Biochemist: The target is phenylalanine--tRNA ligase from Pentapetalae, possibly one domain of it.

Target sequence: MSDTFSKYPPCLKDTSFWINDSFTENNLCKIVRGVAGDLAEEVVLIDNFTTKKRMTSHCYRITYRSMERSLTDEEINDLQVD

Starting minibinder: SRRDYRDDARRIRRAARRVRAGEPGANLGQLRILLNFALVMVRTSRFSRRRKARFYREMARYVEEAAEYGGDPEELRRLAAELRRRARELLAQ

A model of the two together, with the target as the first chain:
């Protein structure tokens, strides 16, 4: 466990989306763990907002961390698709 | 050992298919999160430019497939076009 910890700083990105009745945070986390095995990263719910029309938005904080080098905010912004 | 990303691709294809189930907000958000993790990993990997471009084109194909049936075809088509543009850029380097 400790010998797999990256000594390089993470890059944090926040993303928000509306959820529906079939959405669960646990299912999202399962899917992310399946994809993200090589990056020491984390997906954490940091905000939850419900409108008057009963629409709910979640905001997740995503941590990107490489075992091989530092990642910059600019690099991650350029690599992501919106 | 070298990650081949076949499981990642399968998960992304399934996530894209969920967008076409008519609940675009949450499913599109999940697709974007999965896709961006995979793109960051592939782009920062030691793969050749051709291998990286192939992954981008494969992801674009899955997103295009979802757009044919999905709840937000304009967003999905924009996403696929962006993936294909990035594949072309990798091959032009």
């Amino acid at each position: 466990m400790s010998d797999t910890f990256s000594k390089y700083p993470p890059c944090l990105k926040d993303t928000s989306f509306w959820i529906n009745d079939s959405f669960t945070e646990n299912n999202l986390c399962k899917i992310v763990r399946g994809v993200a095995g090589d990056l020491a990263e984390e997906v954490v719910l940091i905000d939850n907002f419900t409108t008057k029309k009963r629409m709910t938005s979640h905001c997740y904080r995503i941590t990107y961390r490489s075992m091989e080098r530092s990642l910059t905010d600019e690099e991650i912004n350029d690599l992501q698709v919106d | 050992s070298r990650r081949d990303y076949r499981d990642d691709a399968r998960r992304i294809r399934r996530a894209a298919r969920r967008v076409r189930a008519g609940e675009p907000g949450a499913n599109l958000g999940q697709l974007r999160i999965l896709l961006n993790f995979a793109l960051v990993m592939v782009r920062t990997s030691r793969f050749s430019r051709r291998r990286k471009a192939r992954f981008y084109r494969e992801m674009a194909r899955y997103v295009e497939e979802a757009a044919e049936y999905g709840g937000d075809p304009e967003e999905l088509r924009r996403l696929a076009a962006e993936l294909r543009r990035r594949a072309r850029e990798l091959l032009a380097q």

Structural biologist: All structures and outcomes here are computed predictions, not measurements.

Biochemist: The first step is R43I. Should I worry about binding?

Structural biologist: Yes, it is predicted to worsen. Binder Arg43, on helix 2, rests against target Leu79, and the variant has no reliable pose. A short, branched isoleucine may lack the reach. The start remains our reference, the design to beat.

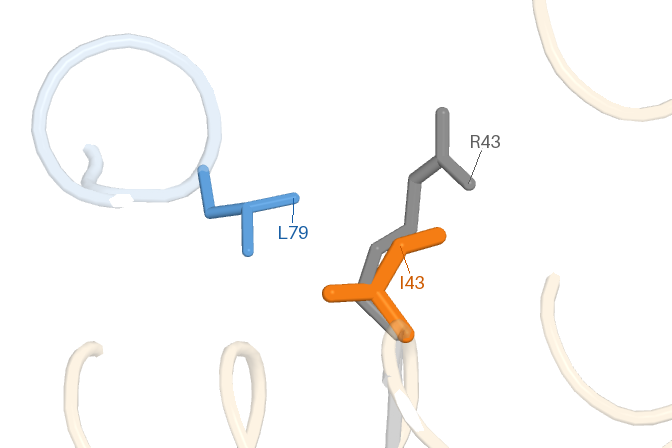
R43I overlaid on the reference pose beside target Leu79, with the old side chain gray, the new orange and target residues blue. In every panel, a dashed line is a polar contact in that particular model; the text follows the consensus of the predictions, so the two can differ.

Biochemist: I'm thinking about E23P with F37V. Worth it?

Structural biologist: Probably not; predicted binding falls sharply. The binder's loop residue Glu23 only grazes target Asn20, but its helix 2 Phe37 covers target Val32, Ala36, Val43, Ile62 and Tyr64. Without a dependable pose, I can't separate the stiffer loop from the missing ring.

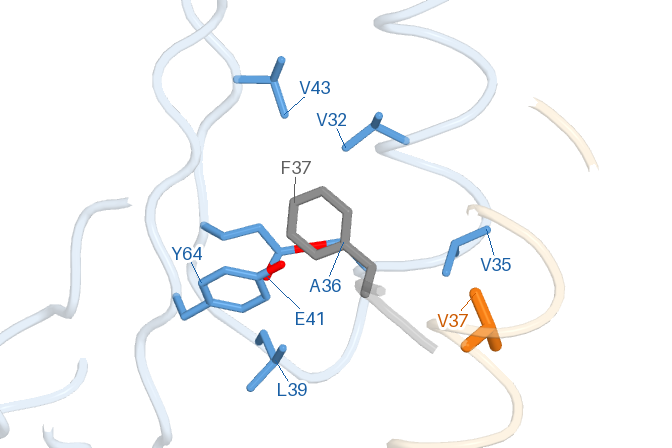
F37V overlaid on the reference pose near target Val32, Ala36, Val43 and Tyr64.

Biochemist: Is weaker binding predicted for D8L, F37V and T44I together?

Structural biologist: No, far better binding is predicted, and this becomes the reference. On binder helix 1, Leu8 replaces a charge against the nonpolar target Val35. Binder Thr44, on helix 2, only skims target Arg69, Leu71 and Glu75, whereas Ile44 packs against target Leu39. Binder Val37 keeps just target Tyr64, and binder Arg3 loses two hydrogen bonds. Better hydrophobic matching may outweigh those losses, though no mutation earns sole credit. Evidently F37V is tolerable in this company.

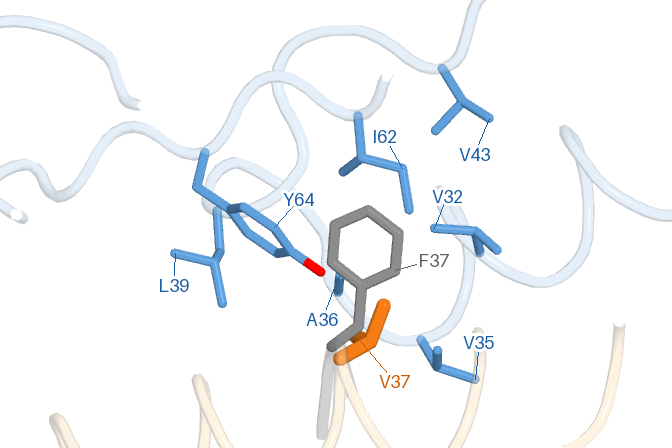
F37V among target Val32, Ala36, Val43, Ile62 and Tyr64.

Biochemist: True or false: I44E weakens predicted binding relative to the reference.

Structural biologist: False; predicted binding improves, so it carries forward. Binder Glu44 keeps isoleucine's contact with target Leu39, adds target Leu71 and forms a salt bridge with target Arg69. That pairing plausibly outweighs repulsion from target Glu75 nearby. Binder Asp4 also gains a backbone hydrogen bond with target Val35.

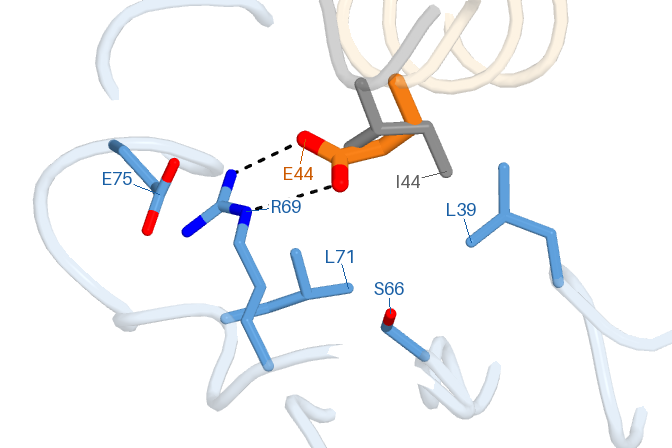
I44E with target Leu39, Arg69, Leu71 and Glu75.

Biochemist: Predict what L35P plus R78H does to target engagement.

Structural biologist: Much weaker engagement is expected, with no trustworthy pose. Binder Leu35 hardly meets target Val81, but proline could disrupt helix 2. On binder helix 4, Arg78 forms a salt bridge with target Asp82 that a shorter, mostly neutral histidine would struggle to keep. Either could be responsible.

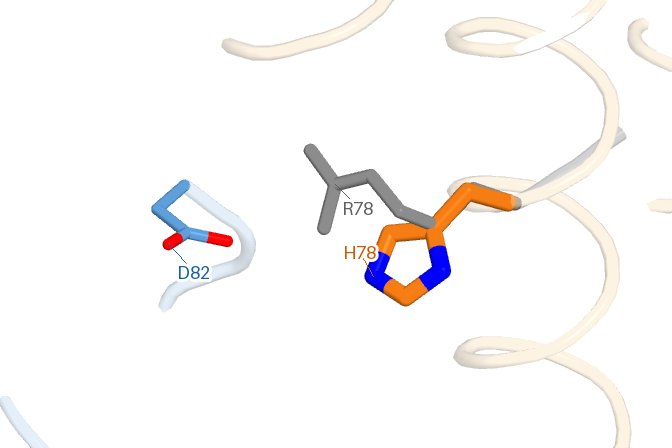
R78H overlaid on the reference pose beside target Asp82.

Biochemist: Would G29L, N36A and M41I together be expected to mature affinity?

Structural biologist: No, predicted affinity erodes badly, and the pose is uncertain. All three sit on binder helix 2. Gly29 brushes target Phe17, Asn36 hydrogen-bonds to target Gln80 and the Val81 backbone, and Met41 lies across target Val35, Ala36 and Leu39. Alanine cannot make those side-chain bonds, though added bulk at 29 or branching at 41 might also hurt.

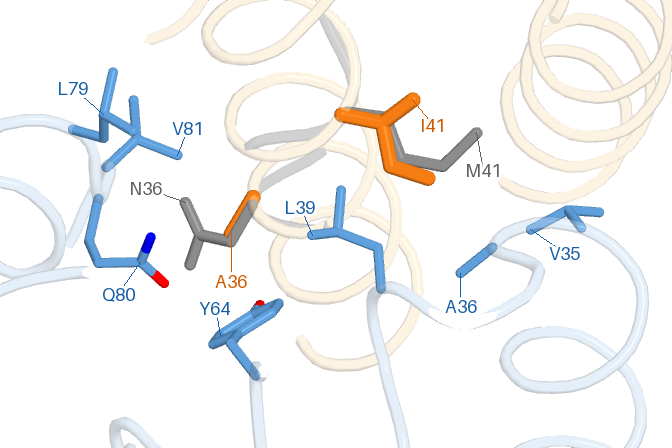
N36A and M41I overlaid on the reference pose near target Val35, Ala36, Leu39, Gln80 and Val81.

Biochemist: Should I be concerned about V40Q with R86K?

Structural biologist: Yes, binding is predicted to worsen greatly, and no clear pose emerges. Binder Val40, on helix 2, nestles among target Leu39, Tyr64 and Ile76, probably a poor home for a polar amide. Binder Arg86, on helix 4, bonds to the backbone of target Leu79 and Gln80, which lysine may bridge less well.

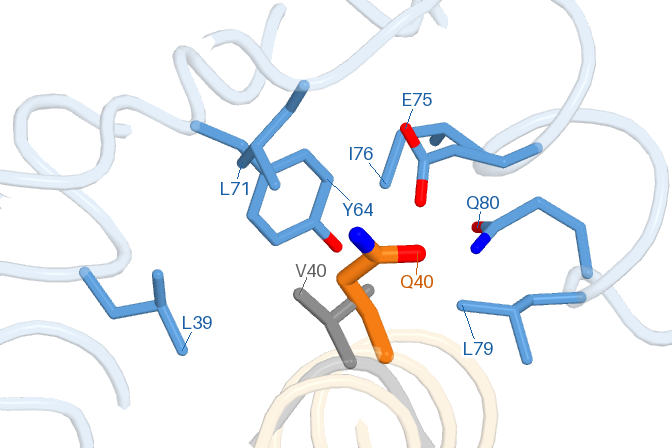
V40Q overlaid on the reference pose among target Leu39, Tyr64 and Ile76.

Biochemist: Is D7E with V40L worth making?

Structural biologist: Probably, yes. A gain is predicted, making this the reference. On binder helix 1, Glu7 touches target Val35 just as aspartate does. Binder Leu40 retains valine's three partners and also reaches target Leu79, suggesting a better-filled hydrophobic patch, although neither mutation is tested alone. Elsewhere, binder Arg2 gains a backbone hydrogen bond with target Gly37, while binder Asn36 loses its bond to target Gln80.

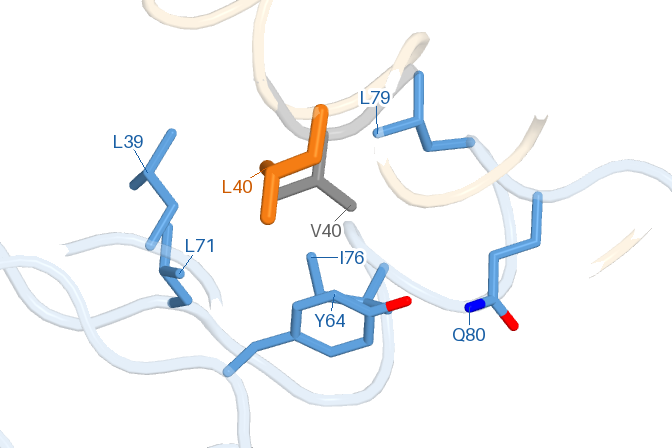
V40L among target Leu39, Tyr64, Ile76 and Leu79.

Biochemist: Is E44D expected to bind less well than the reference?

Structural biologist: Yes, weaker binding is predicted, so glutamate stays. Binder Asp44 still touches target Leu39 and pairs with target Arg69, so its own contacts don't explain the drop. The bond between binder Arg2 and target Gly37 does disappear.

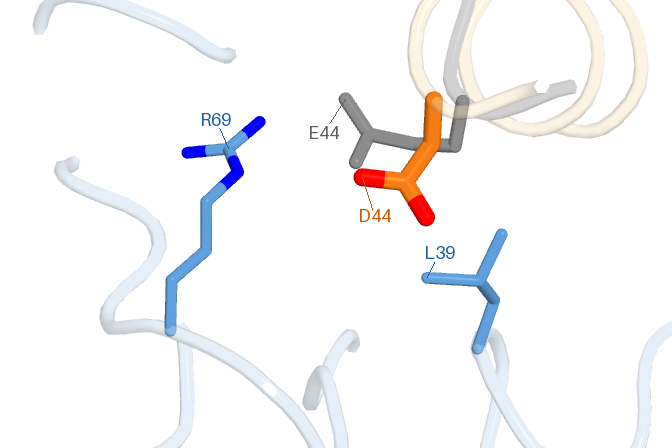
E44D beside target Leu39 and Arg69.

Biochemist: True or false: Q30N with N36A loosens modelled binding.

Structural biologist: True, and by a large predicted margin. Binder Gln30, on helix 2, leans on target Phe23 and Leu28, and asparagine may fall short of them. Alanine at binder position 36 gives up the amide that bonds to the target's Val81 backbone. Both are inferences, since the variant can't be placed reliably.

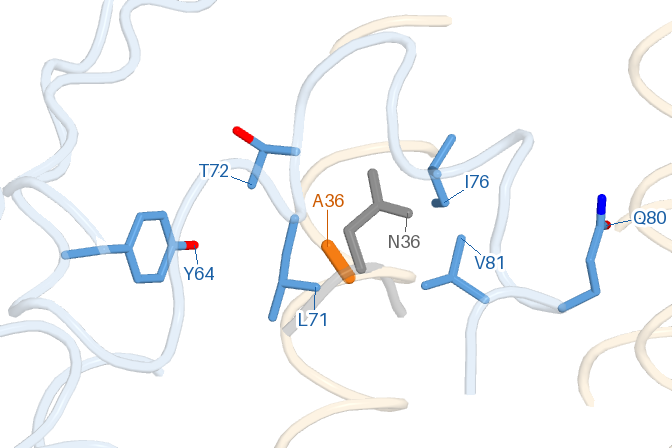
N36A near target Tyr64, Gln80 and Val81.

Biochemist: What do you predict for R3Y, R43H and R78V together?

Structural biologist: Weaker engagement is expected. In the binder's opening loop, Tyr3 keeps target Leu39 and adds Ala36, but forfeits arginine's salt bridge to target Asp38. Binder His43 touches target Leu79 in place of a salt bridge to target Glu75. Binder Val78 loses the hydrogen bond to the target's Asp82 backbone and finds no steady partner. The new packing seemingly can't repay those polar losses.

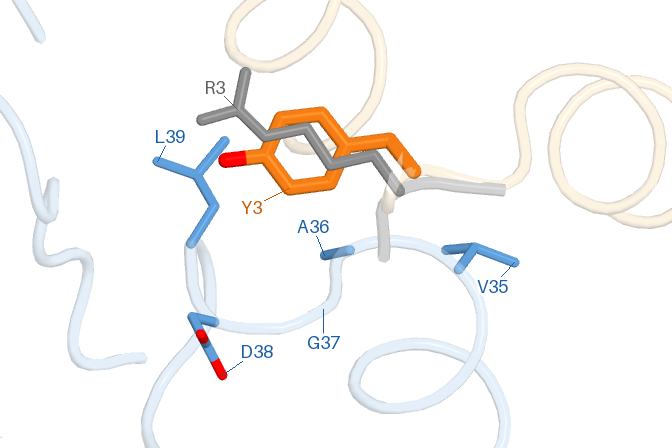
R3Y with target Ala36, Asp38 and Leu39.

Biochemist: Would R32E be predicted to mature affinity?

Structural biologist: No, modelled affinity drops steeply, leaving no convincing pose. Binder Arg32, on helix 2, lies against target Asp82 and hydrogen-bonds to its backbone. Glutamate can't donate that bond and would probably repel the aspartate.

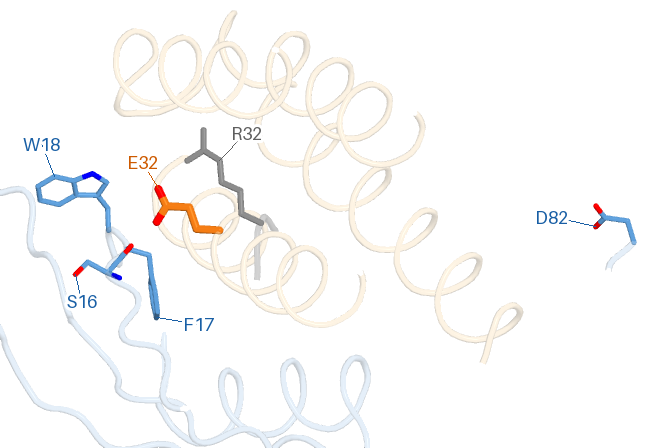
R32E near target Phe17, Trp18 and Asp82.

Biochemist: The next step is R3F. Any cause for worry?

Structural biologist: Yes, predicted binding declines. Binder Phe3 contacts target Ala36, Gly37 and Leu39 but cannot pair with target Asp38. Binder Arg2 takes over that salt bridge while losing its backbone bond to target Gly37. Both aromatic variants therefore point toward arginine at position 3.

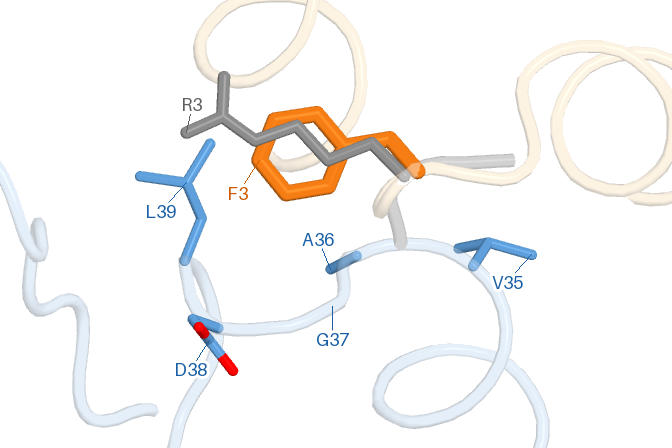
R3F with target Ala36, Gly37, Asp38 and Leu39.

Biochemist: How about S1P with N36A? Worthwhile?

Structural biologist: Probably not; a large loss is predicted, with no settled pose. The binder's terminal Ser1 scarcely reaches target Gly37 and Asp38, so suspicion falls on losing Asn36's hold on target Gln80 and Val81. Every variant containing N36A fares far worse, although it never appears alone.

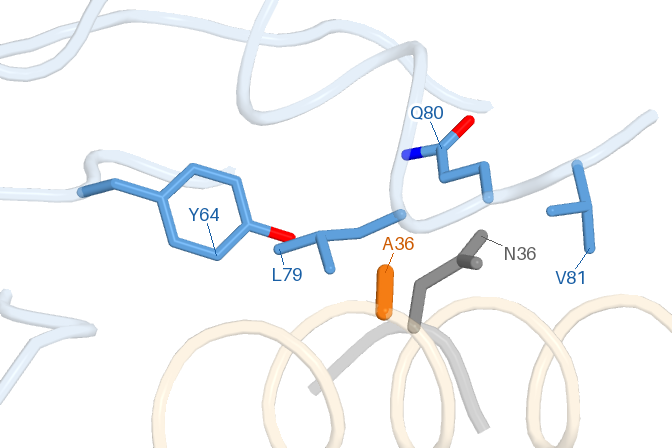
N36A beside target Leu79, Gln80 and Val81.

Biochemist: Would weaker binding be expected with I33V and M41E?

Structural biologist: Yes, far weaker binding is predicted, and the pose is unresolved. Binder Ile33, on helix 2, fits against target Thr15, Phe17, Leu28 and Ile62, where valine might leave a gap. Binder Glu41 would bring charge to methionine's nonpolar patch of target Val35, Ala36 and Leu39.

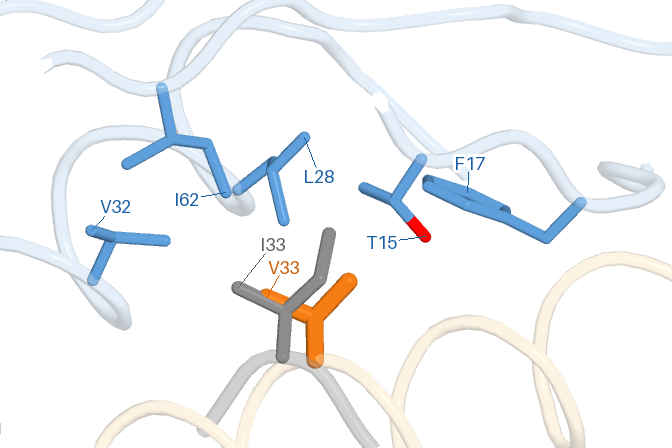
I33V among target Thr15, Phe17, Leu28 and Ile62.

Biochemist: True or false: L39Y is expected to bind less well than the reference.

Structural biologist: True; it is predicted to bind much less well. Binder Leu39, on helix 2, meets target Leu79. Tyrosine may be too bulky or polar there, but there is no reliable pose to confirm that.

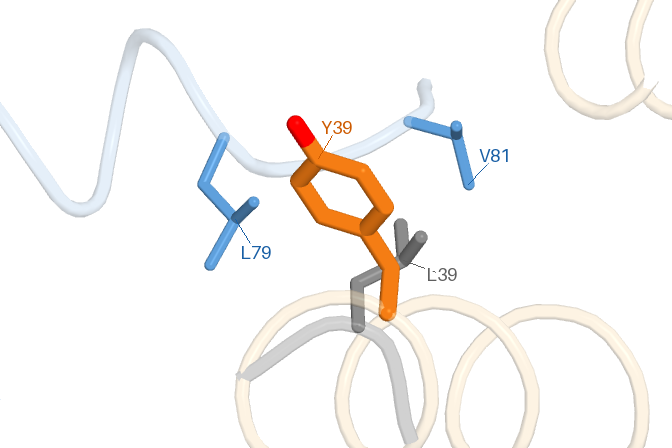
L39Y overlaid on the reference pose near target Leu79 and Val81.

Biochemist: Predict the effect of E7M, L39R and E82Y together.

Structural biologist: Engagement is expected to be far weaker, with no credible pose. Binder Glu7 contacts target Val35, and binder Glu82, on helix 4, just brushes target Val81. Binder Arg39 would put a charge where leucine meets target Leu79. That suspect fits the tyrosine result, but the other mutations may contribute.

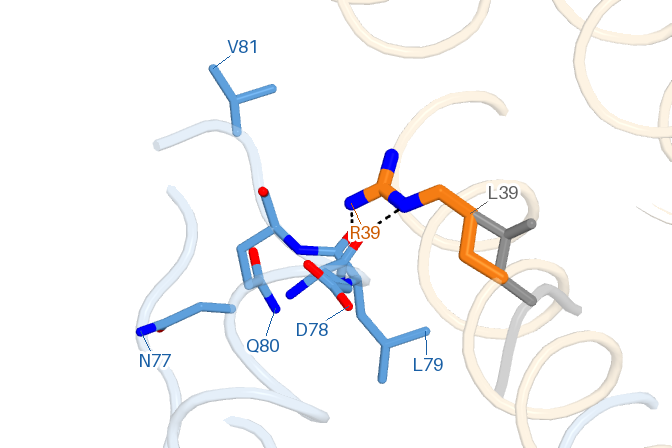
L39R near target Asp78, Leu79 and Val81.

Biochemist: Which design comes out best overall?

Structural biologist: The one carrying D7E, D8L, F37V, V40L and T44E. It has a confidently modelled interface and is predicted to bind far better than the start.

Final sequence: SRRDYRELARRIRRAARRVRAGEPGANLGQLRILLNVALLMVRESRFSRRRKARFYREMARYVEEAAEYGGDPEELRRLAAELRRRARELLAQ

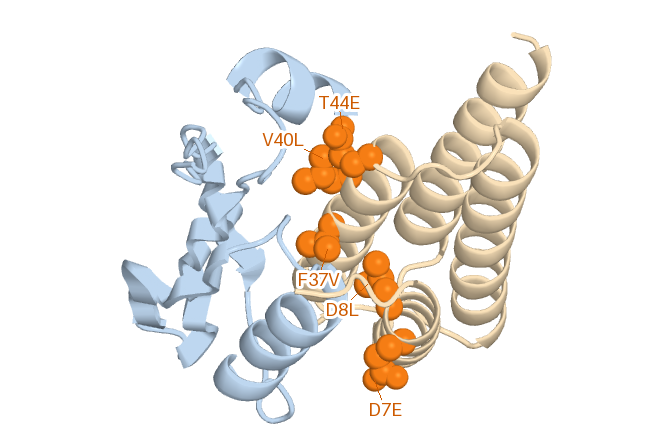
The final complex, with the target pale blue, the binder pale orange and side chains differing from the start as orange spheres.

Biochemist: So what does this target want from a binder?

Structural biologist: The predictions favor a nonpolar face on binder helix 2, built from Ile33, Val37, Leu39, Leu40 and Met41, with Leu8 on helix 1 covering target Val35. Around that core, they favor matched charges: binder Arg3 with target Asp38, binder Arg43 with target Glu75, and binder Glu44 with target Arg69. The binder's Arg32, Asn36, Arg78 and Arg86 supply hydrogen bonds to the target backbone from Leu79 to Asp82.

On the binder, single mutations argue against phenylalanine at 3, reversed charge at 32, tyrosine at 39, isoleucine at 43 and a shorter acid at 44. Combined mutations suggest, less directly, that you should avoid removing the Asn36 amide, putting polar groups at 40 or 41, or placing proline within helix 2.